Side-chain swaps in a minibinder against a UEV domain

The target was the UEV domain-containing protein from Rotaria socialis.

Target sequence: MVKQSQNEIDQMVQRARPTNRDLVRRDITHGINLPISNLVLKLKEYYYNDGNSKELLCLDGTVACEYKGNRYYIPIEIWFQQDHPNVPPLAYVKPTSDMFVSTASRDVQPDGTIIIPYIKNWRHPNSDLQTLLKAIVNSTAIF

Starting binder: NEDEEEEGPYLVMAKFLKKDKNGKYETVGSVKIPAINKKEGKKLIAELKKIAKKNGLRPYIMLLKGEKQ

This is the structural model for those sequences.
């Protein structure tokens, strides 16, 4: 199902003014067109740990995985940092009212932050959003 | 009115974490349990929380909505 026009995506990228506009635009387009993707591009305020904030591009929605003959939907947010793709995106599993997260581990964040080797080893040009989304789906399958 | 028996399927995914000698949490167990509806998913989550507490483990639990293929 077509979700957003390329013109809408281009306008948001232009407004966000990331350092690497063309690379970000292409990365977003390749990622949102994956069959597993049900993500919508938004422009939202991101709040950093130091109290500062910035309007960033954010992919919001679900990615699909399969388990024992059924398809399941993982709610996620993907935030594009100013210098993406030289730096990885910030990825989160979105909490729902029914999700219970209780952890203090550096590898698992209580706020739903996704910490996987693909993000830890992020290296442009070998790393991209399309492969990250596939890695996220594979990560939940390892449970 | 919308009831708690929202039709499924749902998947409960859980990790159980234990603090090692260095203070870092490690996954010591995990389960994936299908549920036919949301109400059953919530019951499973409650049971998994109890099991984790009894065994001194920190749970990380997700409830995912699904569709039959």
């Amino acid at each position: 199902m077509v979700k957003q026009s390329q013109n809408e995506i281009d306008q948001m990228v232009q407004r966000a003014r990331p350092t690497n506009r063309d690379l970000v635009r292409r990365d977003i387009t390749h990622g949102i067109n994956l069959p597993i993707s049900n993500l919508v591009l938004k422009l939202k305020e991101y709040y950093y740990n130091d109290g500062n904030s910035k309007e960033l591009l954010c992919l919001d929605g679900t990615v699909a995985c399969e388990y024992k003959g059924n398809r399941y939907y993982i709610p996620i947010e993907i935030w594009f940092q100013q210098d993406h793709p030289n730096v990885p995106p910030l990825a989160y599993v979105k909490p729902t009212s029914d999700m219970f997260v209780s952890t203090a581990s550096r590898d698992v964040q209580p706020d739903g932050t996704i910490i996987i080797p693909y993000i830890k080893n992020w290296r442009h040009p070998n790393s991209d959003l399309q492969t990250l989304l596939k890695a996220i789906v594979n990560s939940t399958a390892i449970f | 009115n919308e009831d708690e028996e929202e039709e499924g399927p749902y998947l409960v995914m859980a990790k159980f974490l234990k603090k090692d000698k260095n203070g870092k949490y490690e996954t010591v167990g995990s389960v994936k349990i299908p549920a036919i509806n949301k109400k059953e998913g919530k019951k499973l989550i409650a049971e998994l929380k109890k099991i984790a507490k009894k065994n001194g483990l920190r749970p990380y639990i997700m409830l995912l909505k699904g569709e039959k293929q």

All structures and effects described here were computed, with outcomes judged from interface scores rather than experiments.

1. L11F/P59Q underperformed the starting design by a wide margin in silico. Binder L11, on strand 1, had rested against target Y67 and Y72, and binder P59, on strand 3, against target F100. The candidate had no reliable pose, so crowding by F11 and a lost nonpolar contact at 59 were only conjectures. The starting design remained the template.

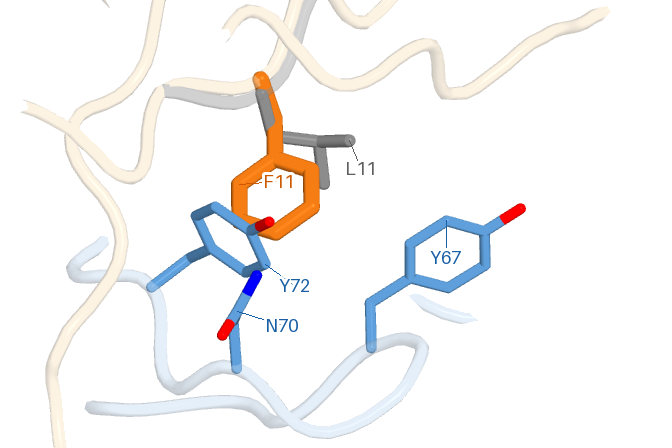
L11F overlaid on the earlier pose near target Y67, N70 and Y72, with the old side chain gray, the new one orange and target residues blue. Only one of the repeated predictions is pictured each time, with dashes for its possible hydrogen bonds; a bond that most other predictions lack is treated as absent in the text.

2. With M62L/K65E, the modelled interface improved. On strand 3, L62 kept methionine's contacts with target M99 and F143 and added V93, suggesting that a branched side chain fitted this hydrophobic patch well. Position 65 retained its backbone hydrogen bond to target Y73 despite the charge reversal. This candidate became the template.

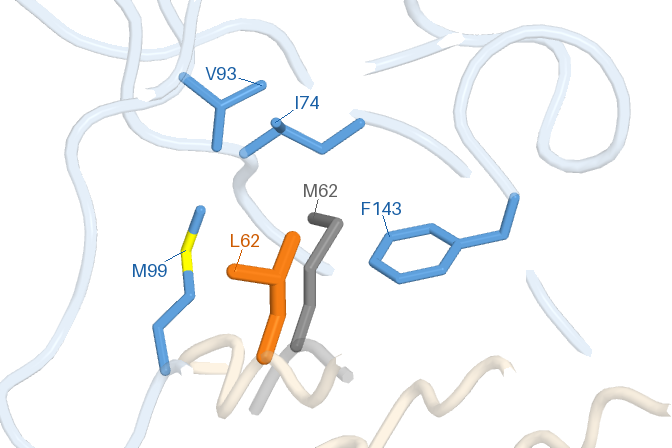
M62L among target I74, V93, M99 and F143.

3. L17F/K18R/K32P/Y60N was superior by the score. Binder Y60 had spread across target M99, F100, V101, V108 and F143. The smaller N60 kept V101 and hydrogen-bonded to the target S102 backbone, perhaps a better match for that loop's polar edge. P32 touched target Y67 as lysine had, while F17 and R18 made no lasting contact. Binder K38 and K42 also regained salt bridges to target D98. All four swaps were carried forward.

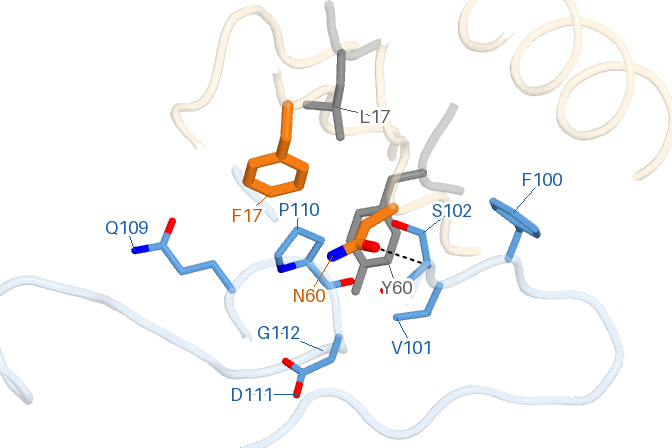
Y60N and L17F, with target F100, V101, S102 and Q109 to G112.

4. The modelled interface deteriorated sharply with F17V/I61S, and no dependable pose emerged. Binder F17 had lacked a stable target contact, whereas I61 had shared a backbone hydrogen bond with target F100. Serine can make that bond too, but favors strands less and may have given this one less hydrophobic support. The template was kept.

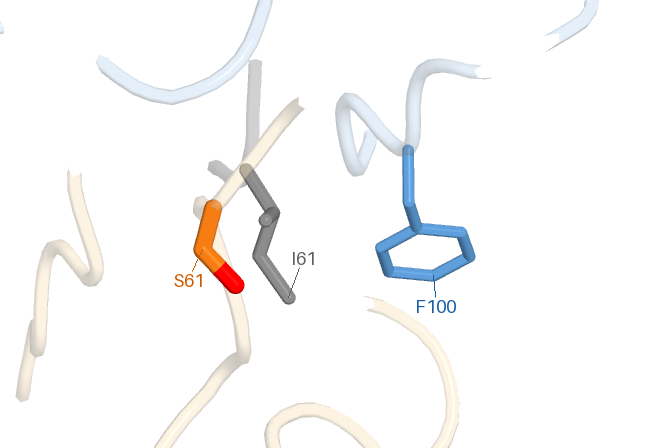
I61S overlaid on the earlier pose beside target F100.

5. L11F/L64Y was far inferior by the score and was discarded. Binder L11 had touched target Y67 and Y72, and L64 had touched Y72 and I74. The candidate could not be placed with confidence. This second loss involving F11 hinted that leucine suited these tyrosines better than another ring did, though F11 was never tested alone.

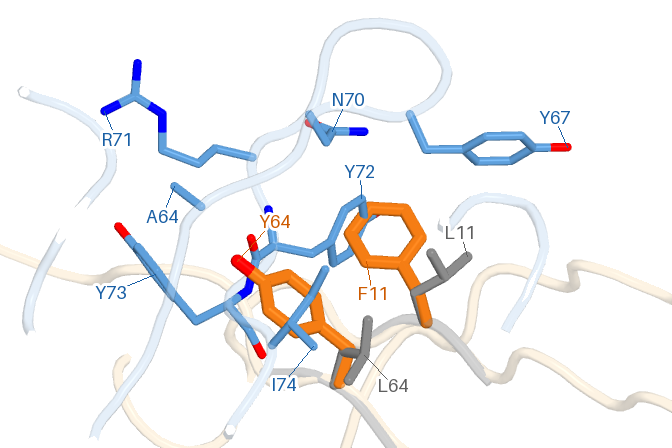
L64Y and L11F overlaid on the earlier pose near target A64, Y67 and N70 to I74.

6. F17I/K19T/R58E/L64Q underperformed heavily in silico, leaving the template unchanged. Binder F17 and K19 had held no persistent contacts, and R58 had hydrogen-bonded to the target T103 backbone. Placing a polar glutamine at 64, against target Y72 and I74, was a plausible liability, but four swaps and an uncertain pose allowed no firm attribution.

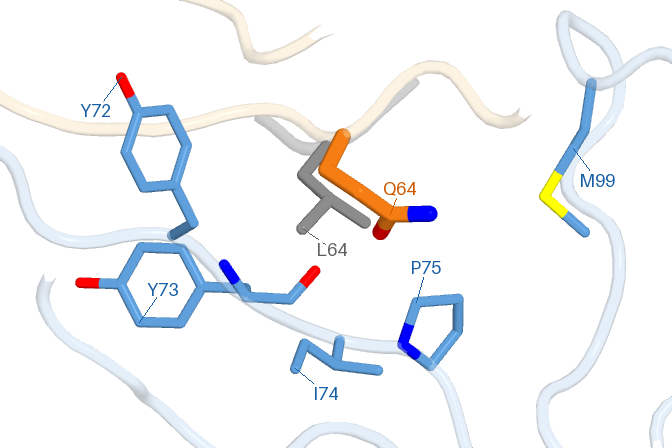
L64Q near target Y72 to P75 and M99.

7. Under M13A/E65M, the modelled interface deteriorated greatly. Binder M13 had reached from strand 1 to target T140 and F143, and the short alanine lost both contacts. M65 preserved the backbone bond to target Y73, but binder N60 lost its hold on target V101 and S102. Reduced hydrophobic cover of F143 may have contributed. Neither swap was kept.

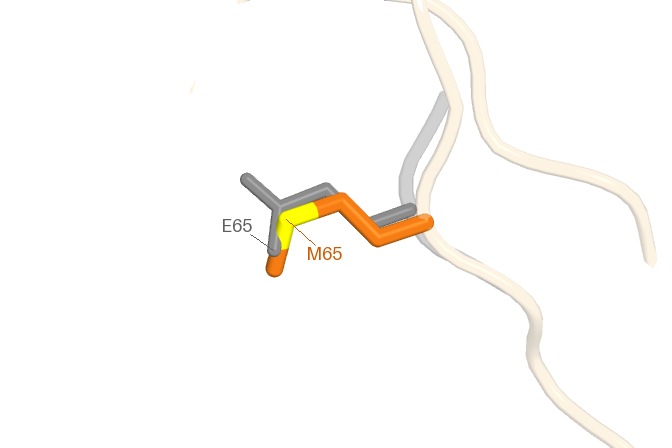
E65M, with no target residue close enough to be drawn.

8. P34N/I61A proved much inferior by the score and was dropped. On strand 2, binder P34 had lain against target Y67, whereas N34 only grazed target Y72. A61 touched target F100 but lacked the earlier backbone hydrogen bond. Together with the serine result, this suggested that a bulky, strand-favoring residue at 61 helped hold the backbone in place.

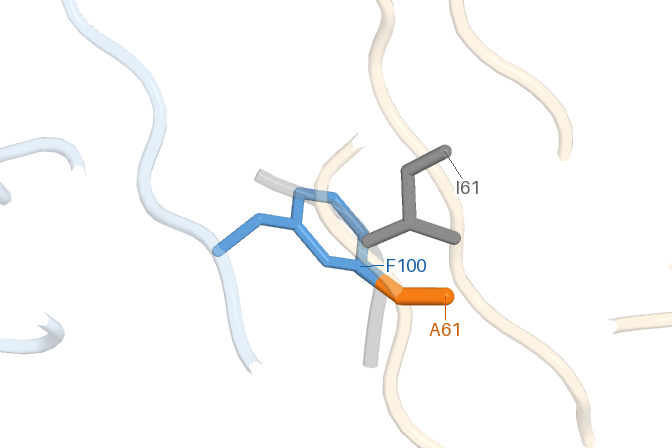
I61A beside target F100.

9. K42R/R58E outperformed the template in silico and replaced it. On the binder's helix, R42 preserved lysine's contact and salt bridge with target D98. E58 traded a hydrogen bond to the target T103 backbone for one to S102, whose hydroxyl would be a natural partner for a carboxylate. R58E had also appeared in candidate 6, so that loss probably involved the other swaps.

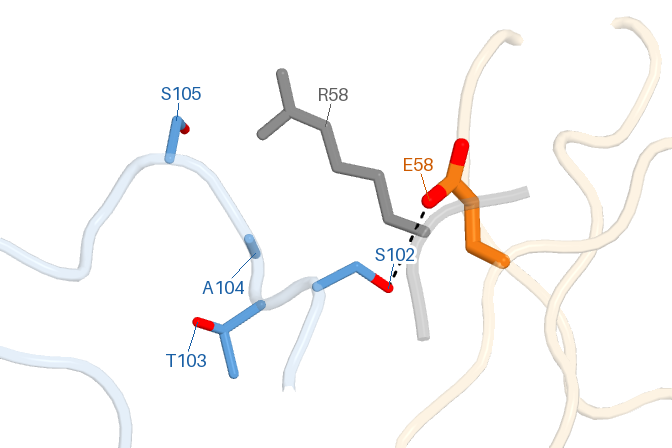
R58E beside target S102 to S105.

10. I45L/E67D underperformed in silico and was not retained. The helix residue at 45 brushed target D98 before and after, with leucine also brushing M99. In the binder's terminal loop, D67 kept glutamate's contacts with target R71 and Y73 and added a hydrogen bond to Y73. Binder R42 lost some contact with target D98, but the contacts did not clearly explain the decline.

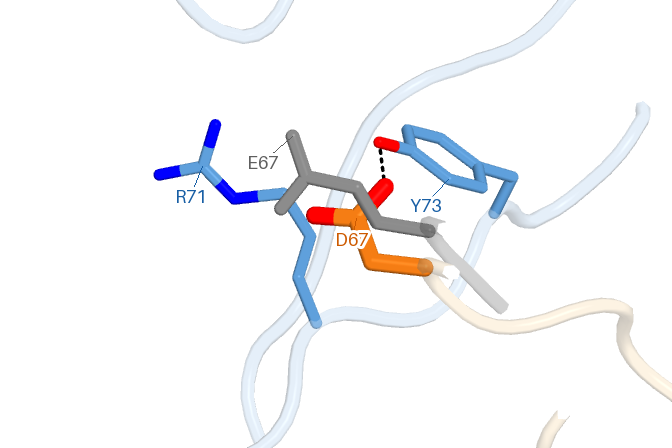
E67D with target R71 and Y73.

11. The swaps P9I/M13T/K15Q/P32F made the modelled interface deteriorate severely. I9 gained contacts with target N70 and Y72, and F32 added target I142 and F143 to Y67. However, Q15 touched only target A141, giving up lysine's hydrogen bond to the T140 backbone and its contact with F143. Position 13 was only marginally in contact before and after. The added hydrophobic contacts apparently did not offset the losses, and the template stayed.

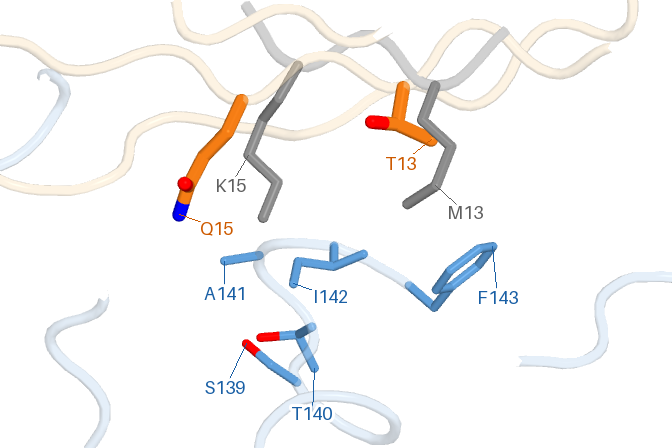
K15Q and M13T along target S139 to F143.

12. By the score, E7D/K49R was superior, and it became the template. Neither acid at loop position 7 engaged the target steadily. On the helix, R49 lay against target F100 as lysine had, and binder L64 regained contact with target Y73. Arginine's flat guanidinium group may suit an aromatic ring, though the contacts changed too little to establish this.

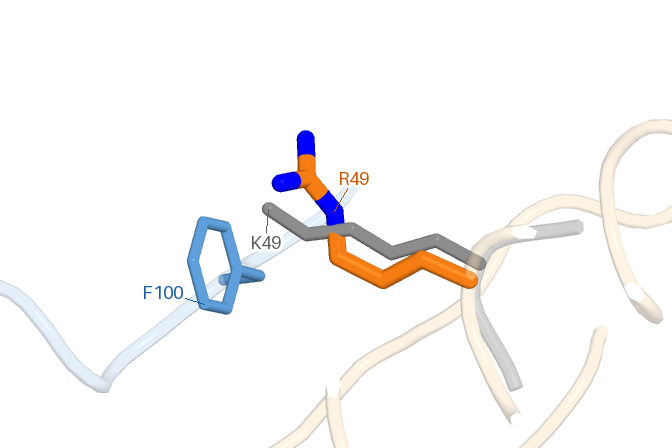
K49R beside target F100.

13. Y25I/E67I was inferior by the score and was set aside. On strand 2, binder Y25 had rested on target A104, which I25 scarcely reached. I67 kept the backbone bond to target R71 and the contact with Y73, but no longer lay against R71. A long acidic side chain plausibly complemented that arginine better.

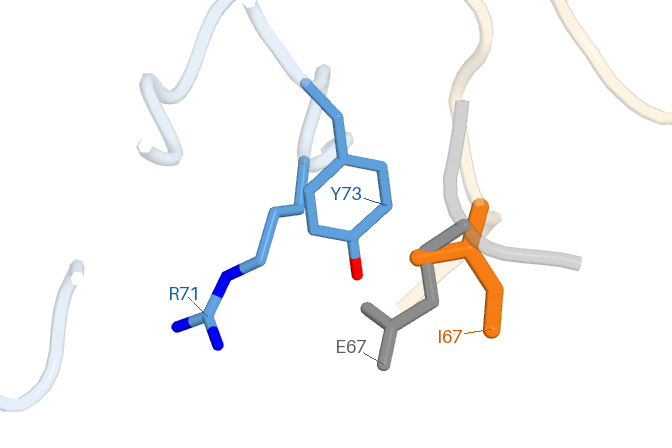
E67I with target R71 and Y73.

14. The modelled interface deteriorated with G8S/N60F. Loop position 8 stayed clear of the target. In this template, N60 had hydrogen-bonded to target S105 and the S102 backbone while touching V101 and F143. F60 touched V101 and G112 but made neither bond, and binder L62 lost target F143. As with the original tyrosine, a ring seemed less suitable here than a small amide, so the template was kept.

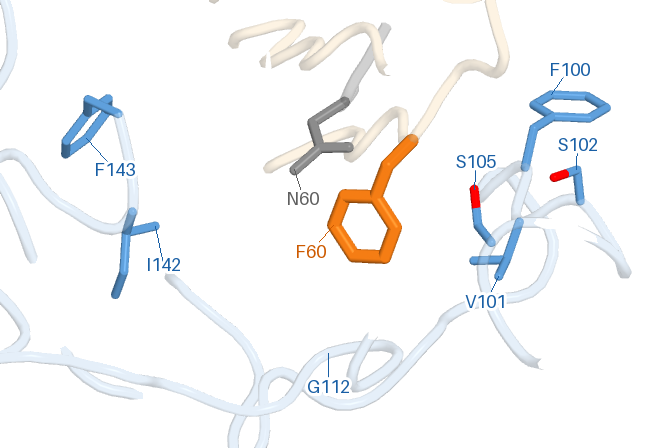
N60F amid target F100 to S102, S105, G112, I142 and F143.

15. K15R/E58S greatly underperformed in silico and was not adopted. Binder K15 had by then formed a salt bridge with target D107. R15 lost it, although it kept F143 and bonded to the target T140 and A141 backbones. S58 lost glutamate's hydrogen bond to target S102 and only skimmed A104. Reach and geometry may therefore have mattered at both positions, since preserving the charge at 15 did not preserve the bridge.

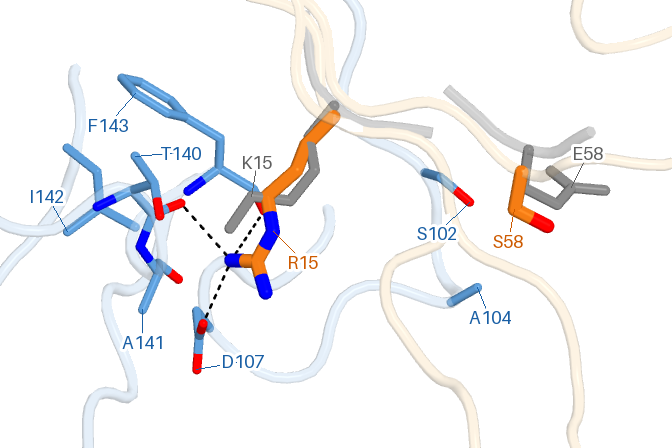
K15R and E58S with target S102, A104, D107 and T140 to F143.

16. Y25W/R49I/P59F/E67Y came out far inferior by the score. W25 added target R106 to A104, I49 still touched target F100, and F59 turned glancing contacts into firmer ones with target F100 and S102, including backbone bonds to S102. However, binder N60 lost its own bond to S102, and Y67 of the binder kept the backbone bond to target R71 but no longer rested against that residue. The larger rings may have displaced useful contacts, and none of these swaps was kept.

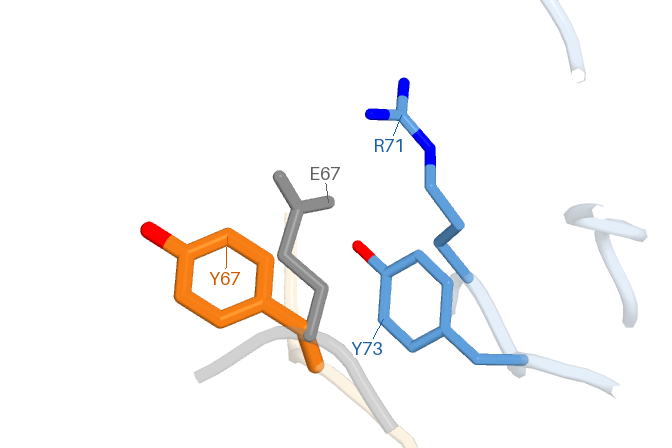
E67Y with target R71 and Y73.

Candidate 12 was the best design overall, carrying E7D/L17F/K18R/K32P/K42R/K49R/R58E/Y60N/M62L/K65E. It far outperformed the starting design in silico, and its interface was predicted with confidence.

Final binder: NEDEEEDGPYLVMAKFFRKDKNGKYETVGSVPIPAINKKEGRKLIAELRKIAKKNGLEPNILLLEGEKQ

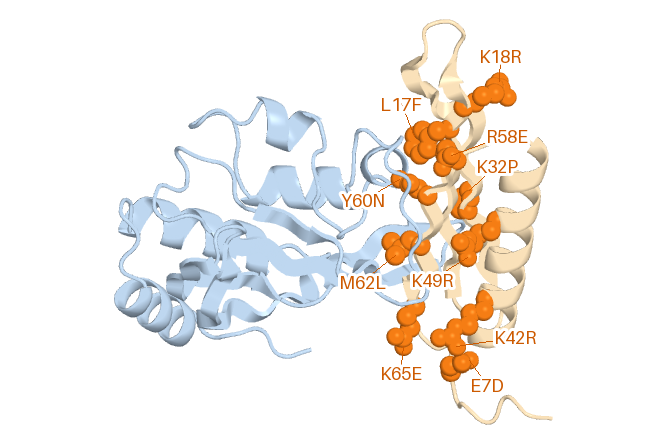
The final complex, with the target pale blue, the binder pale orange and side chains that differ from the start as orange spheres.

Because swaps always came in groups, the preferences at single positions remained inferences. The predictions favored an interface built on strand 3 and the following loop, with backbone bonds from binder I61, E65 and E67 to target F100, Y73 and R71, respectively. They favored medium-sized hydrophobic side chains around it: isoleucine at 61, leucine at 62 for target V93, M99 and F143, leucines at 11 and 64 for the target's Y67 and Y72 to I74 surface, and methionine at 13 near F143. Binder prolines 32 and 34 also covered target Y67, and F17 and Y25 covered A104.

At the polar edges, the predictions favored binder N60 and E58 for target S102, K15 for D107 and the T140 backbone, R42 for D98, R49 beside F100, and E67 along R71. They disfavored new aromatic rings at binder positions 11, 59, 60 and 64, small residues at 13 and 61, a polar side chain at 64, and replacements of K15 or E67, even ones that kept the charge.